# Mutating a minibinder against a Paenibacillus DinB family protein

The target was a DinB family protein from Paenibacillus.

Target sequence: MSAELEPLLVVFKEWVEFARSLQEQSEDIWNSSLEEGKWTIKDIVCHIMLWDKYFYEEAVHKMATGQPVALELGDFDEFNKQAMVYAKTISIQELVDKAVFYREAIISDIRTMPAHVIEQNSKDPSNKFNLTEYLHDFIWHDQHHINPIKDFLN

Starting binder sequence: NEEEEEEIKRILSILFSAFRKLQRMAMFFGEDFDEDEKKEFKRLKKEAEEEYKKLKELVEKNNPKDINKEEVKQIIEMFEEALSYFN

Structure prediction before any mutation:
């Protein structure tokens, strides 16, 4: 248990309610770009979901199950391009279901992870993955995308 | 010696932290940072470059026994690769 992380997890979970709220929007809205030549709302949701999937599978769940975390440098431009390709193939309902699933899986693993695992991660400066930094950065990243979407929908 | 090993550990901590932040910034878009984010990116890059120079000098001069040289080499390579994304 990590009482210090709980406030971050509460904020981190807000993505779930936002993603579910977008199900009320029409397919035309989901396929709208916030600015000409930029990602659609569907692309953005898919982008966030696939990074959640990546960090769940390669970092958070490995920590929770006692496996070593071995994040490697990847081609981030290619990863993001593949997210846009995937967005064209997945239904909106399935996309929201996956977005909710991976975000909740990350939160559940962190909440159930032994406190000493979290403490060891935060104390070792040589870790390739720092859980607290991850939460802060992805909370910022969520707001970076959510706020323009909310502005577009208003 | 102990002072040099402590300095190496301090530098590694800074480089790992900078690397993790730069990596995540690259993942998010990389192209449309606002002015505050661009300033923070430049600050992190400059700080990391300065500490990286110190690390290279310490490792080359002292050949420290208590530091995993292969791990240090891997970190240096990861850092150099990360910087290339932001040129």
């Amino acid at each position: 248990m990590s009482a210090e992380l709980e406030p971050l997890l509460v904020v981190f979970k807000e993505w779930v309610e936002f993603a579910r709220s977008l199900q009320e929007q029409s397919e035309d809205i989901w396929n709208s770009s916030l600015e000409e030549g930029k990602w659609t709302i569907k692309d953005i949701v898919c982008h966030i979901m696939l990074w959640d999937k990546y960090f769940y599978e390669e970092a958070v769940h490995k920590m929770a199950t006692g496996q070593p975390v071995a994040l490697e440098l990847g081609d981030f431009d290619e990863f993001n391009k593949q997210a846009m390709v995937y967005a064209k193939t997945i239904s909106i309902q399935e996309l929201v279901d996956k977005a909710v699933f991976y975000r909740e899986a990350i939160i559940s693993d962190i909440r159930t992870m032994p406190a000493h695992v979290i403490e060891q991660n935060s104390k070792d400066p040589s870790n390739k993955f720092n859980l607290t930094e991850y939460l802060h950065d992805f909370i910022w990243h969520d707001q970076h995308h959510i706020n323009p979407i909310k502005d577009f929908l208003n | 010696n102990e002072e040099e090993e402590e300095e190496i550990k301090r530098i590694l901590s800074i480089l790992f932290s900078a690397f993790r932040k730069l990596q995540r910034m690259a993942m998010f878009f990389g192209e449309d940072f606002d002015e505050d984010e661009k300033k923070e990116f430049k600050r992190l890059k400059k700080e990391a470059e300065e500490e990286y120079k110190k690390l290279k000098e310490l490792v080359e001069k002292n050949n420290p026994k208590d530091i995993n040289k292969e791990e240090v080499k891997q970190i240096i390579e990861m850092f150099e690769e990360a910087l290339s994304y932001f040129n």

All structures and binding effects were computed rather than measured, and may be mistaken.

## 1. D36E

D36E left predicted binding essentially unchanged. Asp36, in the binder's second helix, had no stable target contact to lose, although the mutant could not be placed reliably on the target. The starting design remained the parent.

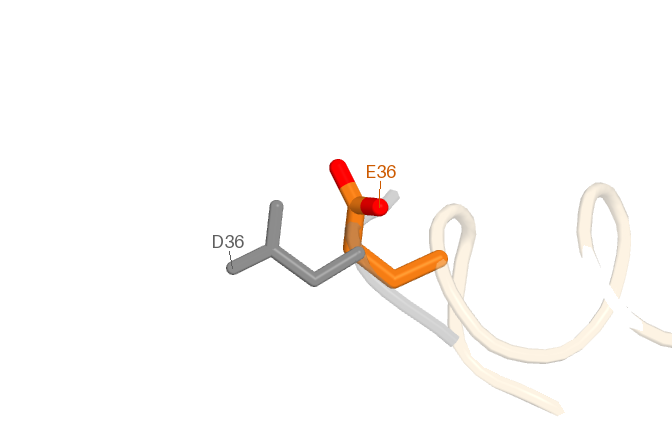
D36E, with the old side chain gray and the new one orange; target residues, blue in close-ups, were too distant to draw. Here and below, any dashes link polar atoms that lie close in one sampled model; only those that persist from model to model count as bonds in the text.

## 2. S13I

S13I was also neutral in the calculation and was not kept. Ser13, in the binder's first helix, rested against target Pro125. Whether the more hydrophobic isoleucine did likewise was unclear, because the mutant's placement was uncertain.

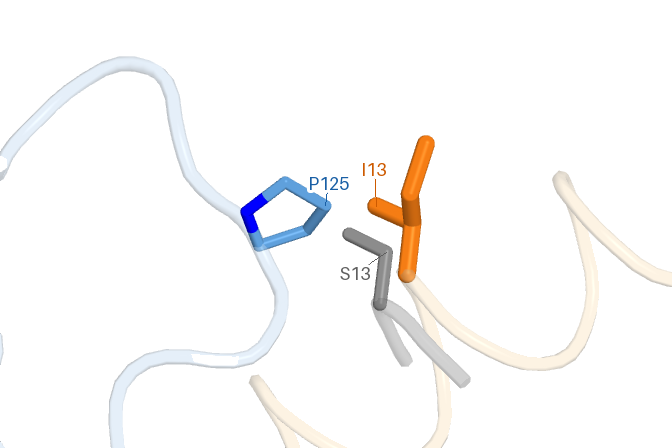
S13I beside target Pro125.

## 3. F28L

F28L was predicted to improve binding and became the parent. In the first helix, Phe28 had leaned on target Phe138, Trp140 and His141, with a backbone hydrogen bond to His47. Leu28 touched His141 and made its backbone hydrogen bond to that residue instead. The smaller, still hydrophobic leucine may have fitted more easily among these rings.

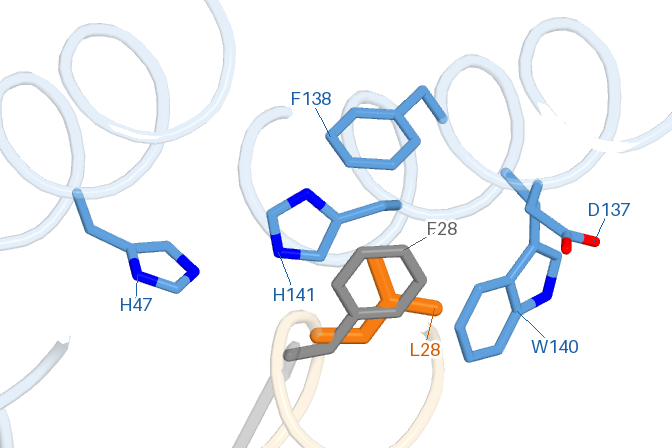
F28L among target His47, Phe138, Trp140 and His141.

## 4. R20H+R24N+L28T+F86Y

The predicted effect of R20H+R24N+L28T+F86Y was strongly negative, and no reliable complex emerged. In the parent, Arg20 formed a salt bridge with target Glu133 and hydrogen bonds to the backbone of Pro125 and Asn127, while Arg24 paired with target Glu133 and Asp137. Shorter, largely neutral side chains could hardly reproduce this network. However, the binder also lost Leu28 and the noncontacting Phe86, so no single mutation could be blamed.

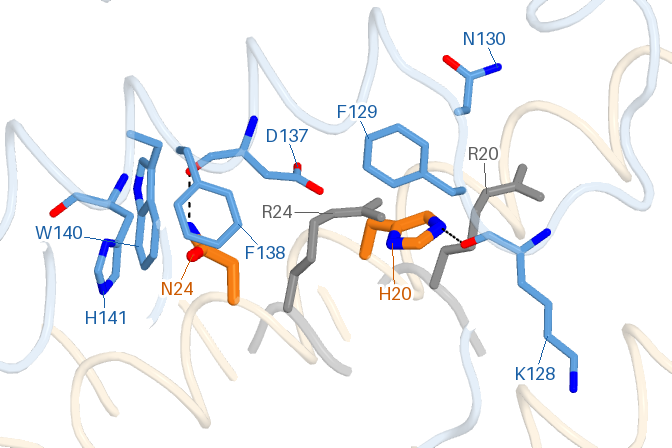
R20H and R24N near target Lys128, Phe129, Asn130 and Asp137.

## 5. F19M+G30R+E31R+F86A

F19M+G30R+E31R+F86A was predicted to bind far worse. The parent's Phe19 touched target Leu73, while in the binder's loop Gly30 grazed target Asp77 and Asn80, and Glu31 lay near the like-charged Asp77. Reversing that charge brought no net benefit in this combination. Losing the flexible glycine or either aromatic ring may have mattered, but the mutant's model was too uncertain to tell.

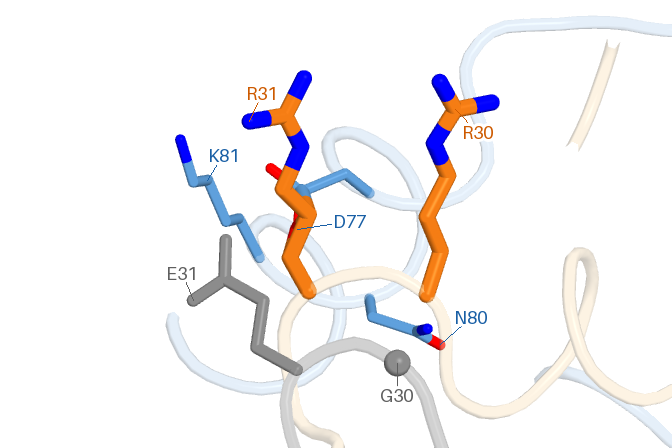
E31R and G30R near target Asp77, Asn80 and Lys81.

## 6. E71Y

The calculation disfavored E71Y. Glu71, in the binder's third helix, made no lasting target contact, and the mutant had no dependable placement, so contacts did not explain the loss.

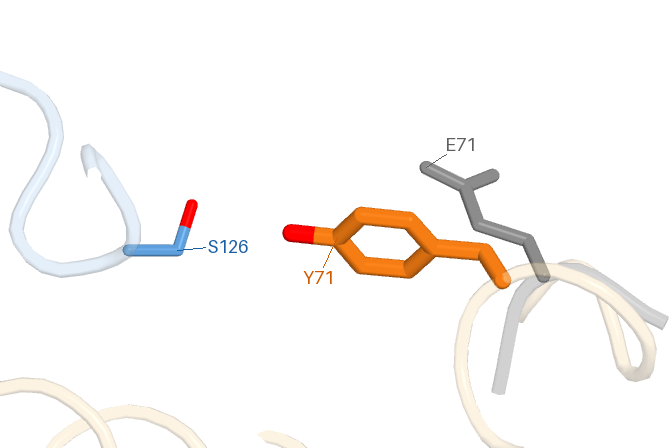
E71Y laid onto the parent's pose, near target Ser126.

## 7. R24M+K53N

R24M+K53N was predicted to stabilize the complex and was carried forward. Binder position 24 gave up its salt bridges, and methionine settled against target Phe55, Tyr134, Asp137 and Phe138. Binder Lys21 gained contact with target Trp140, while binder Asp32 lost a salt bridge to target Lys38. Covering aromatic surface plausibly helped, since position 53 stayed off the interface, but neither mutation was tested alone.

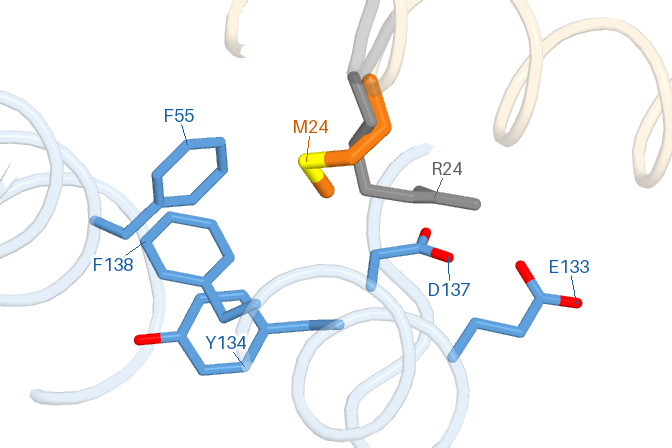
R24M among target Phe55, Glu133, Tyr134, Asp137 and Phe138.

## 8. R20K+K21F

R20K+K21F was predicted to impair binding severely, and its bound arrangement was unresolved. The parent's Arg20 had engaged both Glu133 and the loop backbone of the target, and its Lys21 had paired with target Asp137. Lysine lacks arginine's branched hydrogen-bonding group, and phenylalanine cannot form a salt bridge, so either mutation could have been costly.

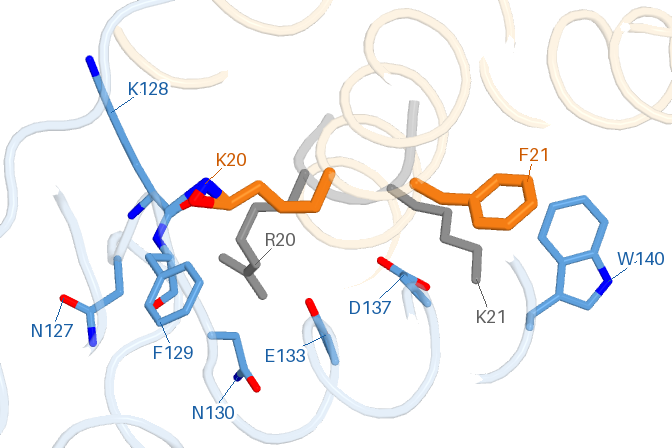
R20K and K21F near target Asn127, Glu133, Asp137 and Trp140.

## 9. S13E+E71Y

S13E+E71Y made no appreciable difference to predicted binding, and the parent stayed. Binder Glu13 touched target Pro125 as serine had, Tyr71 only brushed target Ser126, and the salt bridge to target Lys38 returned. The earlier penalty of E71Y was not apparent here, suggesting that its effect depended on context.

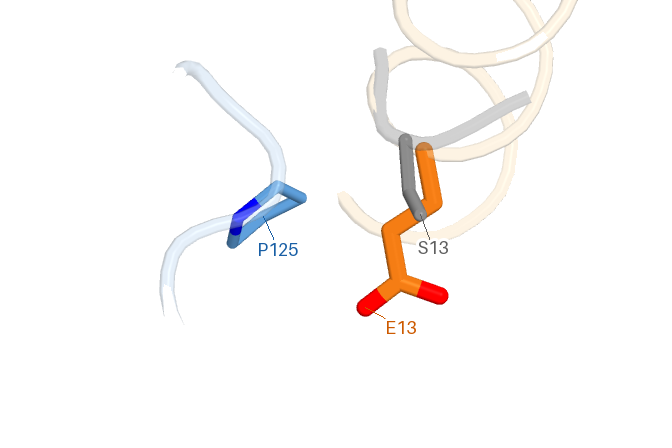
S13E beside target Pro125.

## 10. K21R+M24N+M27A+D36E

K21R+M24N+M27A+D36E was favored by the calculation and became the parent. Binder Arg21 preserved the salt bridge to target Asp137, and Asn24 traded methionine's aromatic contacts for a hydrogen bond to the same aspartate. Ala27 no longer reached target Phe55 but still met Trp51 and Phe76, while binder Glu36 made no stable contact.

Elsewhere, binder Ser17, Asp32 and Glu40 gained contacts with target Glu133, Lys38 and Trp140, respectively, while binder Phe19 and Tyr85 lost theirs with target Leu73 and Gly74. The smaller side chains may have let the helix settle differently. Notably, Asn24 had also appeared in the heavily disfavored fourth mutant, so a losing combination could conceal a usable residue.

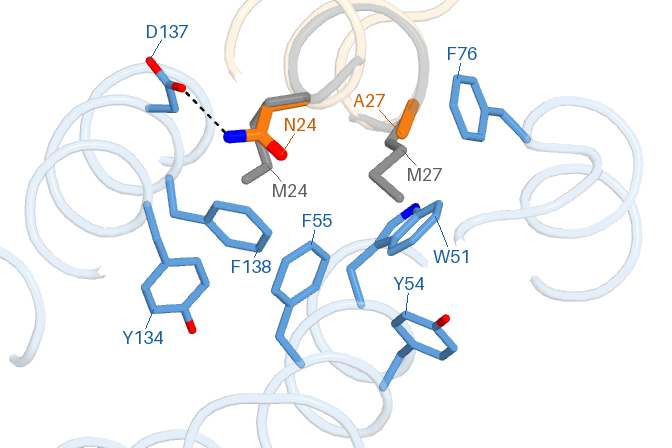
M27A and M24N near target Trp51, Phe55, Phe76, Asp137 and Phe138.

## 11. R20L+L28Q

R20L+L28Q was predicted to destabilize the complex greatly, leaving no trustworthy model. Leucine could not supply the salt bridge or side-chain hydrogen bonds of binder Arg20. Binder Leu28 had by then nestled against target Trp51, Phe138 and His141, a setting probably less suited to polar glutamine.

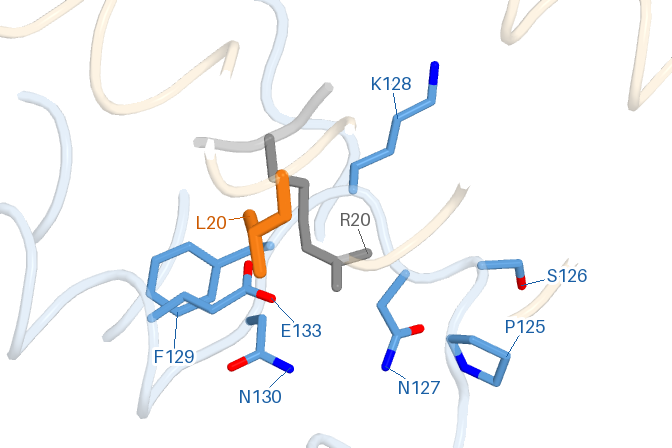
R20L laid onto the parent's pose, near target Pro125 through Asn130 and Glu133.

## 12. Q23A+F29N

Q23A+F29N had a large negative predicted effect. The parent's Gln23 contacted target Leu73, and its Phe29 lay against target Trp140, His141 and His144. The mutant could not be positioned with confidence, but both smaller side chains would have offered less surface to these patches.

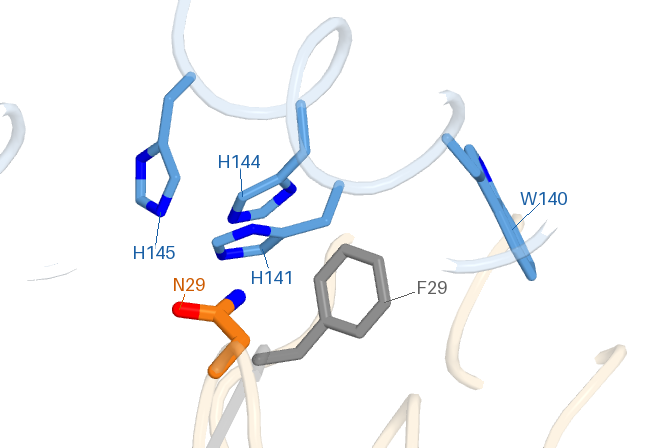
F29N laid onto the parent's pose, near target Trp140, His141, His144 and His145.

## 13. L28Y+E40V

The calculation strongly disfavored L28Y+E40V and gave no clear binding geometry. Tyrosine may have crowded the aromatic site occupied by binder Leu28, consistent with the earlier preference for leucine over phenylalanine. Replacing binder Glu40, which touched target Trp140, could also have contributed.

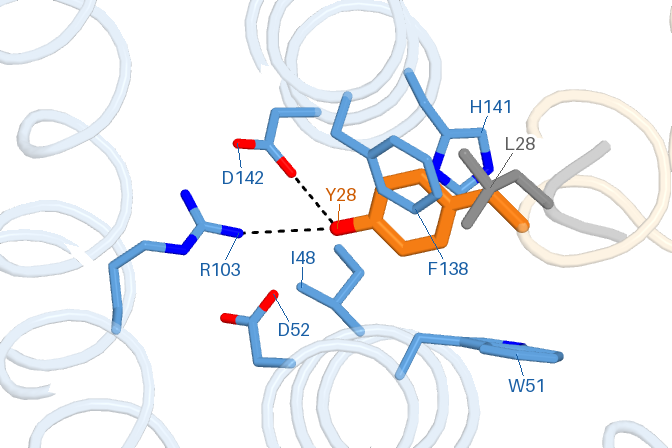
L28Y among target Ile48, Trp51, Asp52, Phe138 and His141.

## 14. E31S+F41Y

E31S+F41Y was predicted to bind better, and both mutations were kept. Neither position 31 in the binder's loop nor position 41 in its second helix contacted the target consistently, before or after. The contacts left this gain unexplained.

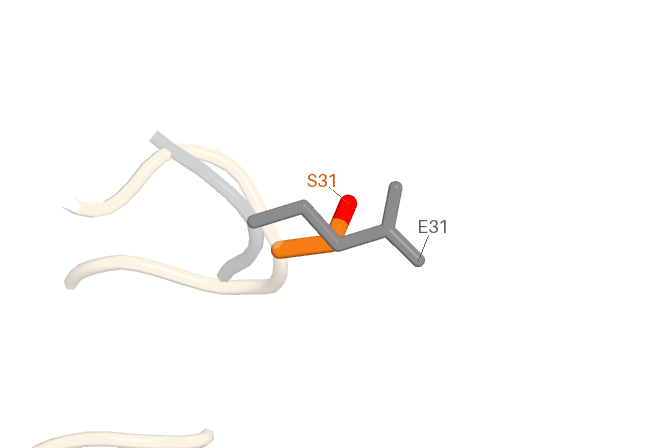
E31S, with no target residue near enough to draw.

## 15. R21K+E40R

For R21K+E40R, the predicted effect was sharply negative. Binder Lys21 retained the salt bridge to target Asp137 but lacked arginine's contact with Glu133. Binder position 40 and Met25 both lost touch with target Trp140. Because earlier parents had carried Lys21, disruption around the tryptophan seemed the likelier cause, though it was not isolated.

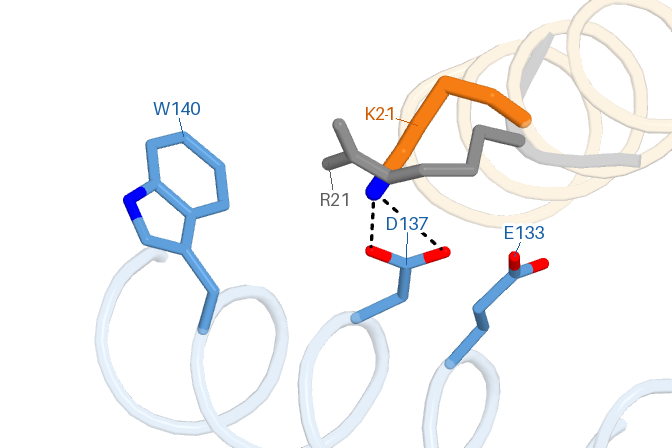
R21K near target Glu133, Asp137 and Trp140.

## 16. N24M+D32N

N24M+D32N was predicted to impair binding. Binder Met24 regained target Phe55 and Phe138 at the expense of the hydrogen bond to Asp137. In the binder's loop, neutral Asn32 lost the salt bridge and only skimmed target Lys38 and His144. The added hydrophobic contact apparently did not repay the two polar losses.

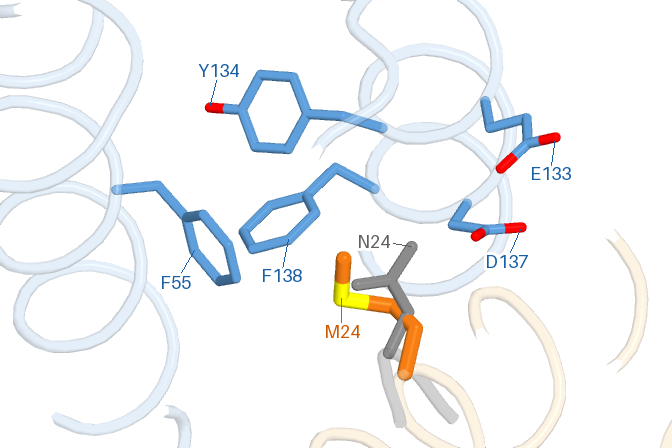
N24M among target Phe55, Glu133, Tyr134, Asp137 and Phe138.

## 17. A26I+F29V

A26I+F29V was predicted to bind much worse and was dropped. Binder Ile26 touched target Phe76 as alanine had, while Val29 kept target Trp140 and His144 but no longer reached His141. Binder Glu40 also parted from the tryptophan. Lost aromatic coverage may have been responsible, as may placing two beta-branched residues in a helix.

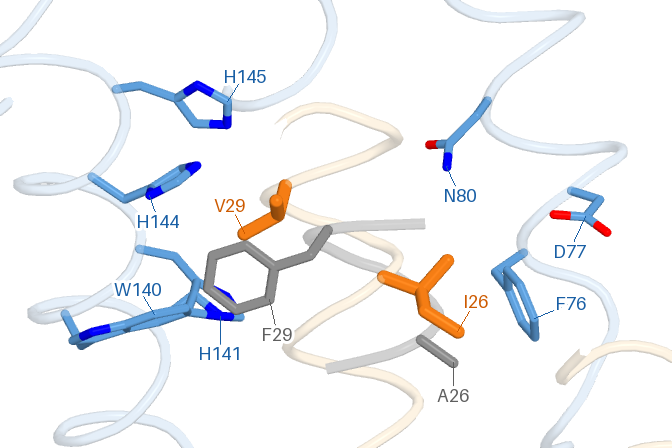
F29V and A26I near target Phe76, Trp140, His141 and His144.

## The final design

Mutant 14 was the best overall and was predicted to bind far better than the start, with a confidently modelled interface. It carried K21R+R24N+M27A+F28L+E31S+D36E+F41Y+K53N.

Final binder sequence: NEEEEEEIKRILSILFSAFRRLQNMAALFGSDFDEEEKKEYKRLKKEAEEEYNKLKELVEKNNPKDINKEEVKQIIEMFEEALSYFN

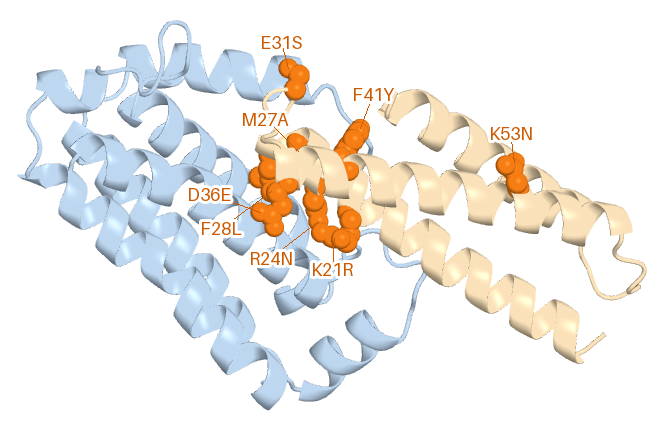
The final complex, with the target pale blue, the binder pale orange and side chains that differ from the start as orange spheres.

## What the predictions favored

The binder's first helix carried most of the interface. Along its polar stretch, the predictions favored Arg20 against the target's Glu133 and loop backbone, with Arg21 and Asn24 directed at target Asp137. Further along, they favored hydrophobic side chains of fitting size: small Ala26 and Ala27 by target Phe76, medium Leu28 against target Trp51, Phe138 and His141, and aromatic Phe29 against target Trp140, His141 and His144. Beyond that helix, acidic Asp32 and Glu40 engaged target Lys38 and Trp140.

The calculations argued against replacing binder Arg20, putting an aromatic or polar residue at 28, shrinking Phe29, or removing the acids at 32 and 40. Apart from leucine over phenylalanine at 28, these preferences were inferred from combined mutations and modelled contacts.